# Antibody replacements against a Streptomyces GAF domain-containing protein

The target is a GAF domain-containing protein from Streptomyces.

Target sequence: MRLLGRSGDGAAAEDFGFLGLLLAGDRDIAGFVERTIGQVVAYDERRGTDLLRTLDAYFTCGMSPARTKDELHVHVNTVAQRLERVGRLLGEDWQSPARALEIQLALRLHRLSAPPRH

Starting antibody Fv, with VH and VL each numbered sequentially: VH: QVQLKQSGAELVRPGASVKLSCKASGYTFTTYSINWLKKRPGQGLEWIARINLSLGVIYYNENFKDKATLTAEKSSSNVYMQLSSLTSEDSAVYFCARLQSLRGGSNSGALGVWGTGTTVTVSS VL: DIVMTQSQKFMSTSGGDRVSITCKTSQNVEDELAWFQQKPGQSPKLLIYSASNRYTGVSDRFTGSGSGTEFIFTISYAQSEDLADYFCHQREGVVSTFGAGTKLELK

Predicted complex (target, then binder):
Amino acid sequence: MRLLGRSGDGAAAEDFGFLGLLLAGDRDIAGFVERTIGQVVAYDERRGTDLLRTLDAYFTCGMSPARTKDELHVHVNTVAQRLERVGRLLGEDWQSPARALEIQLALRLHRLSAPPRH
Amino acid sequence: QVQLKQSGAELVRPGASVKLSCKASGYTFTTYSINWLKKRPGQGLEWIARINLSLGVIYYNENFKDKATLTAEKSSSNVYMQLSSLTSEDSAVYFCARLQSLRGGSNSGALGVWGTGTTVTVSS
Amino acid sequence: DIVMTQSQKFMSTSGGDRVSITCKTSQNVEDELAWFQQKPGQSPKLLIYSASNRYTGVSDRFTGSGSGTEFIFTISYAQSEDLADYFCHQREGVVSTFGAGTKLELK
């Protein structure tokens, strides 16, 4: 809050998306990650799926389903179906420039905070 | 305002083809998939196909894969469905529809935006 | 394909009564179930999404419940403008499927 230097109306950090994360005083990195990709993380945990891994590979592969399938060693239709599910969880506009940037940031922050596991 | 505007009614002969249009406005065209659906009197809606413009993929209902072909024209924000080898069973109202935009929700699978429908009548 | 079964093709109302329509699915669709209203000559209108959420502008007389394979759509006080076809829709996977519909009529 204080680091944002709020003037006037007291705008909440979440009103600015990832910009609010950069401007927030006491930071809510966990809150930003949860709001941005939390539904994908929860879906994978509930269903035993690989949506988050697929989403991360997709951005790493330049938003190319063809390169993503090679990276993941699955059929391109599997990549497409997983990414359609991501869109239904995060909103269909998830590949817009602003949303894509937020999601990529959240994926990196999530990776940094996640303990090593299986 | 988000709208899907469909082309006008078609009267066609058996064995012909017809191309139906669905023009999107009020949003970034490639953001949302466009679905096509068939409605005959006394029958439920049937899903024909979906074009995912952002991923560049088209999914067809197996029952329609030899009947319907989807294309899109980004410059005009149009999606087209061509129906081939028409028979009387193809006489129906055809709708295009897309999901409603719902940020930050469990808002999956809901077709909130519908076109007005195009009636196709196949007559001998 | 997931089969959507609405056991009643027709239902009658005398007005002001509670009407409930059931949709059963052949497979678990979690909460990926929507309810639509269609009046003659009109496009379908989304009423309920994600099994229980009312779409924007939809009267609170309309409610949805259920999950998995059994879902219920309810009109708490049926009115003359509610005379229409009602059908369920799912898209848990790639293929969308619809119930055959239930026509709500006056007694």
């Amino acid at each position: 809050m204080r680091l944002l230097g709020r003037s006037g109306d007291g705008a909440a950090a979440e009103d600015f998306g990832f910009l609010g994360l950069l401007l927030a005083g006491d930071r809510d990195i966990a809150g930003f990650v949860e709001r941005t990709i939390g539904q994908v993380v929860a879906y994978d945990e509930r269903r035993g799926t690989d949506l988050l891994r697929t989403l991360d590979a997709y951005f790493t592969c330049g938003m190319s389903p063809a390169r993503t399938k090679d990276e993941l060693h699955v059929h391109v239709n599997t990549v497409a179906q997983r990414l359609e599910r991501v869109g239904r969880l995060l909103g269909e506009d998830w590949q817009s420039p602003a949303r894509a940037l937020e999601i990529q940031l959240a994926l990196r922050l999530h990776r940094l905070s996640a303990p090593p596991r299986h | 305002q988000v709208q899907l505007k469909q082309s006008g009614a078609e009267l066609v002969r058996p064995g012909a083809s017809v191309k139906l249009s669905c023009k999107a406005s009020g949003y970034t065209f490639t953001t949302y998939s466009i679905n096509w659906l068939k409605k005959r009197p006394g029958q439920g809606l049937e899903w024909i196909a979906r074009i995912n413009l952002s991923l560049g993929v088209i999914y067809y209902n197996e029952n329609f894969k030899d009947k319907a072909t989807l294309t899109a024209e980004k410059s005009s924000s149009n999606v087209y469905m061509q129906l081939s080898s028409l028979t009387s069973e193809d006489s129906a109202v055809y709708f295009c529809a897309r999901l409603q935009s719902l940020r930050g929700g469990s808002n999956s699978g809901a077709l909130g935006v519908w076109g007005t429908g195009t009636t196709v009548t196949v007559s001998s | 394909d997931i089969v959507m079964t609405q056991s009643q093709k027709f239902m009658s109302t005398s007005g002001g009564d509670r009407v409930s329509i059931t949709c059963k699915t052949s497979q678990n669709v979690e909460d990926e179930l929507a309810w639509f209203q269609q009046k003659p000559g009109q496009s379908p209108k989304l009423l309920i999404y994600s099994a229980s959420n009312r779409y924007t502008g939809v009267s609170d007389r309309f409610t949805g419940s259920g999950s998995g394979t059994e879902f219920i759509f309810t009109i708490s006080y049926a009115q003359s403008e509610d005379l229409a076809d009602y059908f369920c829709h799912q898209r848990e996977g790639v293929v969308s499927t619809f119930g055959a519909g239930t026509k709500l009529e006056l007694k």

All structures and binding effects described here come from computational prediction, not from measurement.

## 1. VH S33→A + VL E30→D + VL R91→Q

VH S33 grazes target E84. VL E30 forms salt bridges with target R46 and R47, while VL R91 pairs with target E84 and lies against R88.

The predicted grip neither tightens nor loosens, so the starting design remains the incumbent. VL D30 keeps both bridges, VL Q91 holds target R88 but gives up E84, and VH A33 has no lasting contact. Gains and losses may cancel.

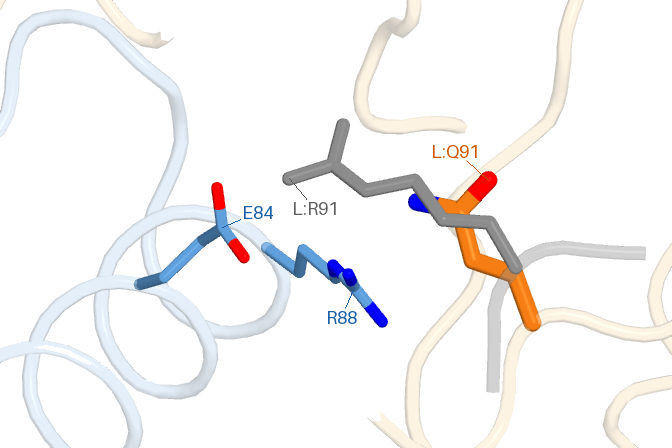
VL R91→Q near target E84 and R88, with the old side chain gray, the new one orange and target residues blue. Here and below, any dashes link polar atoms that lie close in one sampled model; some don't hold up in repeat predictions, and the text doesn't count them.

## 2. VL E30→D

Besides its two salt bridges, VL E30 rests against target R47.

The predicted verdict is improved binding, and this mutant becomes the incumbent. Aspartate, one methylene shorter, loses that packing but keeps both bridges, and VH S33 gains a hydrogen bond to target E92. A less flexible acid may pay less to settle between the arginines. Its benefit was plausibly masked by the accompanying replacements in mutant 1.

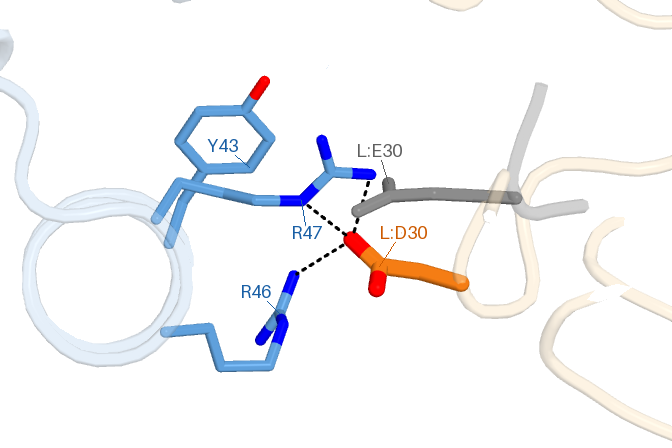
VL E30→D beside target Y43, R46 and R47.

## 3. VL E92→F

VL E92 hydrogen-bonds to target Y43, forms salt bridges with R47 and R85, and makes backbone hydrogen bonds to R85 and R88.

The modelled complex is less tight than the incumbent's, and the replacement is dropped. Phenylalanine lies against target Y43, R47 and R85, but of those polar contacts only the backbone bond to R85 survives. With these neighbors, ring packing apparently fails to repay the loss.

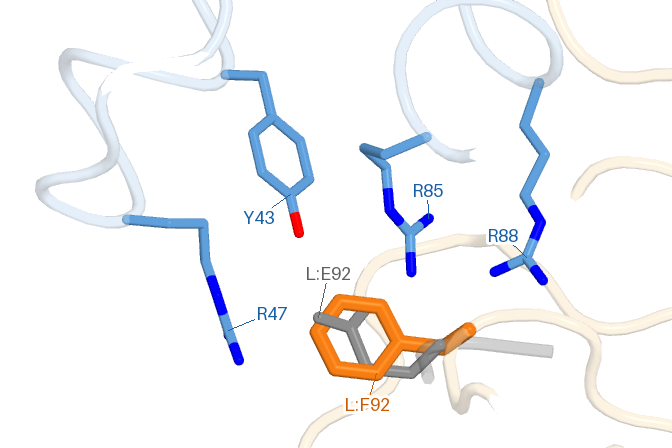
VL E92→F among target Y43, R47, R85 and R88.

## 4. VH N52→S + VH L99→I

VH N52 hydrogen-bonds to target E84, and VH L99 leans on target E92.

This mutant is predicted to associate far less readily than the incumbent and is set aside. No reliable bound arrangement emerges, so contacts cannot explain the result or single out either replacement. Even conservative changes can be costly together.

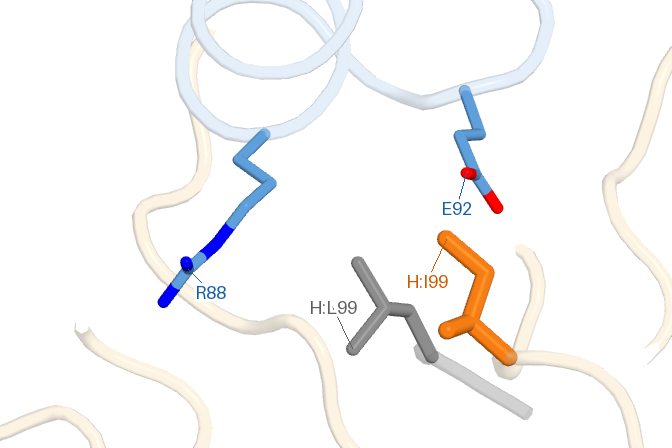
VH L99→I with target R88 and E92.

## 5. VH Y59→R + VH L99→V

VH Y59 sits against target Q81 and E84, and VH L99 against target E92.

The pair is predicted to benefit binding, and it joins VL D30 in the incumbent. VH R59 adds a salt bridge to target E84 while still packing there, and VH V99 still reaches target E92. VH N52 loses its bond to target E84. Better charge pairing is an attractive explanation, although neither replacement is tested alone.

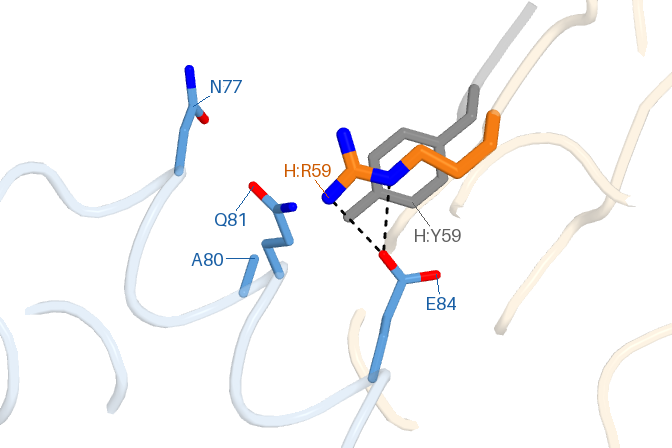
VH Y59→R near target N77, A80, Q81 and E84.

## 6. VH G104→R + VH S106→K

In CDR-H3, the third VH binding loop, G104 brushes target L90 and R99, and S106 makes a backbone hydrogen bond to target Q39.

The computed effect is unfavorable, and the incumbent stands. VH R104 reaches target G17 and forms a salt bridge with E102, while VH K106 preserves the backbone bond. These contacts do not explain the decline; perhaps the loop needs glycine's flexibility.

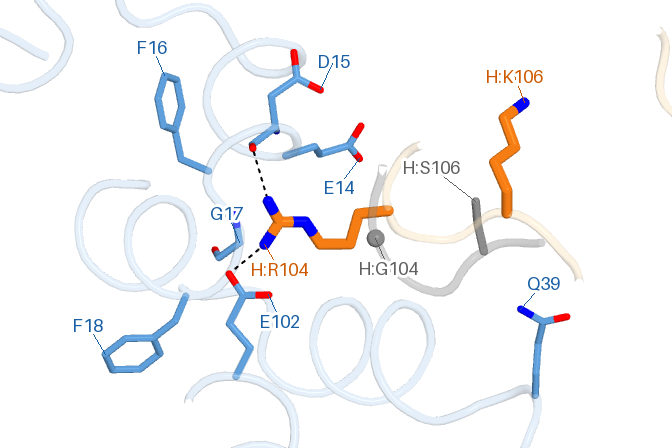
VH G104→R + VH S106→K with nearby target residues, including G17, Q39 and E102.

## 7. VH R103→Q + VL R91→G

In the incumbent, VH R103 forms a salt bridge with target D15. VL R91 meets target R88 through packing and a backbone hydrogen bond.

The modelled grip loosens, so neither replacement is kept. VH Q103 finds no stable partner, and VL G91 retains only the backbone bond. The missing charge pair, the missing packing or both could be responsible.

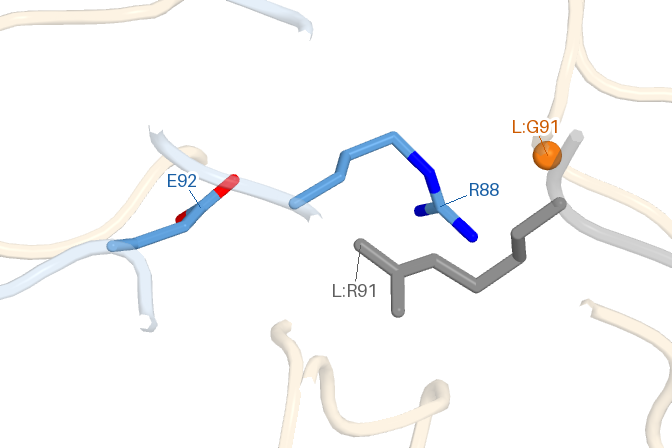
VL R91→G beside target R88 and E92.

## 8. VH S33→N + VH S108→D + VL V29→Q

VH S33 hydrogen-bonds to target E92 through both backbone and side chain. VH S108 only skims target R88 and L89, as VL V29 does target R47.

The predicted verdict is much worse binding, and the incumbent stays. VH N33 keeps its bonds and adds packing, VH D108 makes no consistent contact, and VL Q29 remains peripheral. Elsewhere, VL E92 loses its packing with target Y43 and its backbone bond to R85, while VL R91 approaches the like charge of target R88. The harm may therefore be indirect.

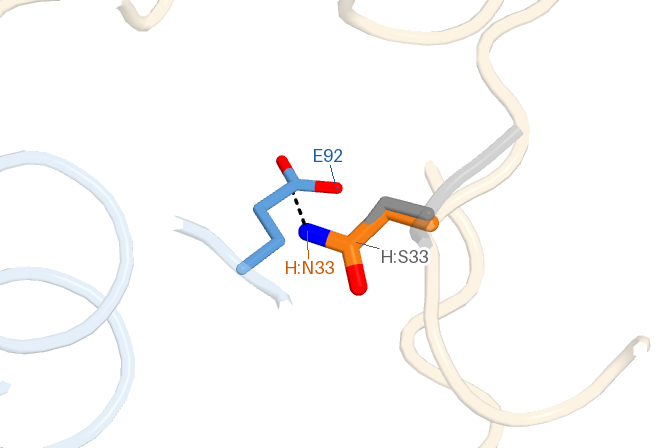
VH S33→N next to target E92.

## 9. VH Y32→G + VH S33→D + VH G105→L

VH Y32 rests on target E92, to which VH S33 hydrogen-bonds. VH G105 lightly touches several target residues, including Q39 and L89.

The complex is predicted to be far less tight than the incumbent's, and the mutant is discarded. VH G32 hardly reaches target E92, VH L105 has no settled contact, and VH D33 loses the hydrogen bonds while placing negative charge near target E84 and E92. Repulsion and removal of the aromatic ring are both plausible causes.

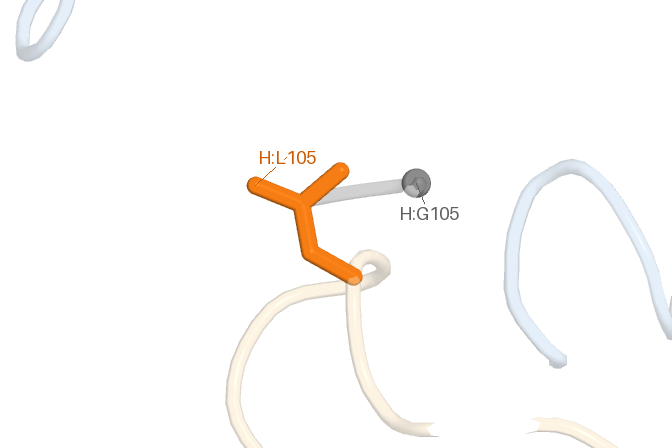
VH G105→L, with the old binder laid onto the new pose and no target residue close enough to draw.

## 10. VH N107→H + VL E92→S

VH N107 makes only glancing contact with target Q39 and L89, whereas VL E92 engages target Y43, R47 and R85.

This mutant is expected to associate about as readily as the incumbent, which keeps its place. VH H107 stays marginal, and VL S92 keeps just the backbone bond to target R85. New links from VL E32 to target R85 and from VH S54 to target Q95 may compensate. The salt bridges of VL E92 thus seem dispensable in some settings.

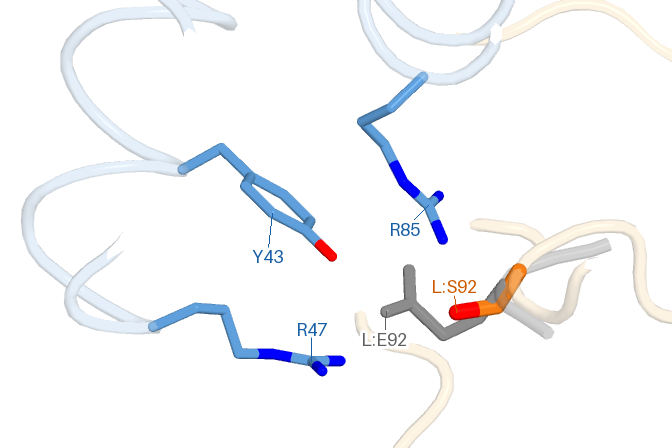
VL E92→S near target Y43, R47 and R85.

## 11. VH Y32→N + VH G104→Y

VH Y32 packs against target E92, and VH G104 sits at the fringe of target L90 and R99.

The pair is predicted to be strongly detrimental and is not retained. VH Y104 contacts target G17, T36, R99 and E102, hydrogen-bonding to the last, but VH N32 scarcely meets target E92. This echoes mutants 6 and 9: VH Y32, VH G104 or both probably matter more than the added contacts.

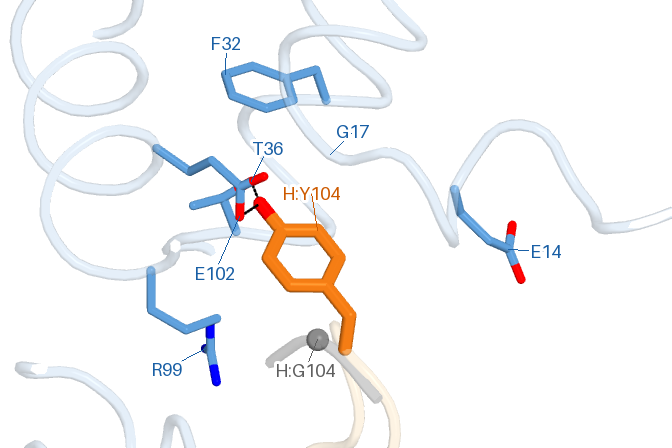
VH G104→Y among target residues including G17, T36, R99 and E102.

## 12. VL E32→D + VL R91→Q + VL E92→F

VL E32 grazes target R88 and L89, VL R91 lies along target R88, and VL E92 engages target Y43, R47 and R85.

The computed effect is favorable, and all three replacements enter the incumbent. VL D32 forms a salt bridge with target R88, VL Q91 packs there without a positive charge, and VL F92 covers target Y43, R47 and R85. VH S108 and G109 also gain hydrogen bonds to target R88.

The same phenylalanine fares poorly alone in mutant 3, on an earlier background. Better charge matching around target R88 may now support it or simply outweigh its cost; the contributions cannot be separated.

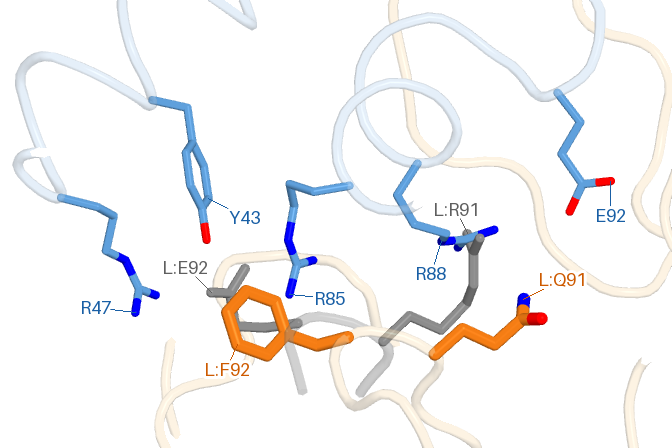
VL R91→Q + VL E92→F with target Y43, R47, R85, R88 and E92.

## 13. VH V57→A

VH V57, in CDR-H2, is only just in contact with target A80 and E84.

The predicted grip loosens sharply, and valine stays. The antibody adopts a different pose, with VH A57 faintly touching target E34. The slight original contacts do not account for this, but valine may support the shape of its loop.

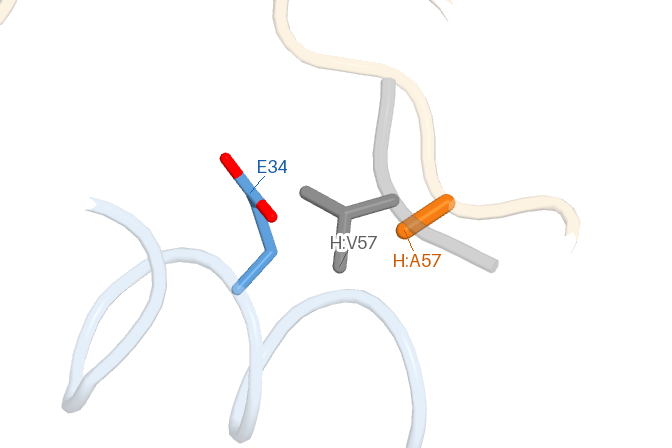
VH V57→A near target E34, with the old binder laid onto the new pose.

## 14. VH T31→K

VH T31, in CDR-H1, nestles against target D93.

The computed verdict is far worse binding, so threonine stays. Although lysine might seem suited to a neighboring acid, the mutant cannot be placed on the target with confidence. The long side chain may not fit, but no dependable contacts confirm that.

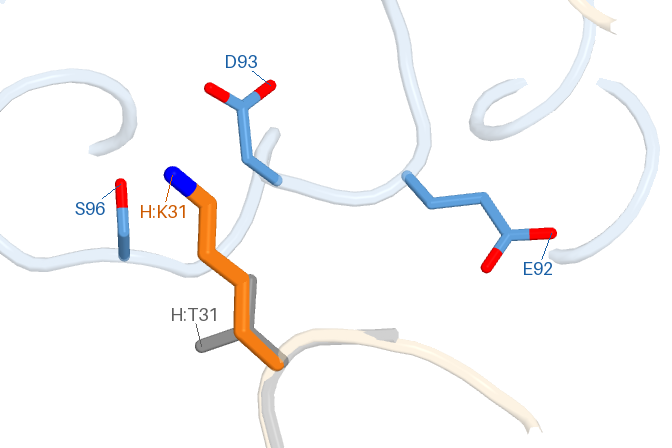
VH T31→K near target E92, D93 and S96, with the mutant laid onto the earlier design's pose.

## What the target asks of a binder

The best design overall is mutant 12, carrying VH Y59→R + VH L99→V + VL E30→D + VL E32→D + VL R91→Q + VL E92→F. It is predicted to bind far better than the start, with a confidently modelled interface.

Final sequence: VH: QVQLKQSGAELVRPGASVKLSCKASGYTFTTYSINWLKKRPGQGLEWIARINLSLGVIRYNENFKDKATLTAEKSSSNVYMQLSSLTSEDSAVYFCARVQSLRGGSNSGALGVWGTGTTVTVSS VL: DIVMTQSQKFMSTSGGDRVSITCKTSQNVDDDLAWFQQKPGQSPKLLIYSASNRYTGVSDRFTGSGSGTEFIFTISYAQSEDLADYFCHQQFGVVSTFGAGTKLELK

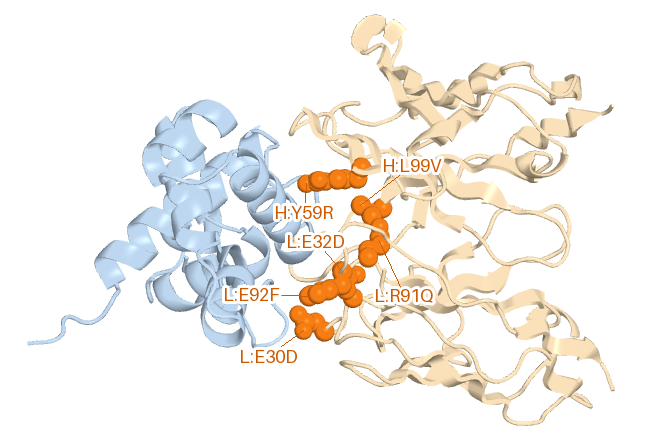
The whole final complex, with the target pale blue, the binder pale orange and side chains that differ from the start as orange spheres.

The predictions favor matching charge locally. The target's basic patch suits short acids: VL D30 for target R46 and R47, the only replacement shown to help alone, and VL D32 for target R88. Alongside these, neutral VL Q91 packs against target R88, and aromatic VL F92 against target Y43, R47 and R85.

On the acidic side, the models favor VH R50 and R59 opposite target E84, with hydrophobic VH L55 beside them. Target E92 is held by aromatic VH Y32, small polar VH S33 and aliphatic VH V99, and target D93 by compact VH T31.

The predictions argue against lysine at VH 31 and alanine at VH 57. Less directly, since these changes come in combinations, they also discourage an acid at VH 33, loss of VH Y32 or R103, and bulky side chains at VH 104, even when those add contacts.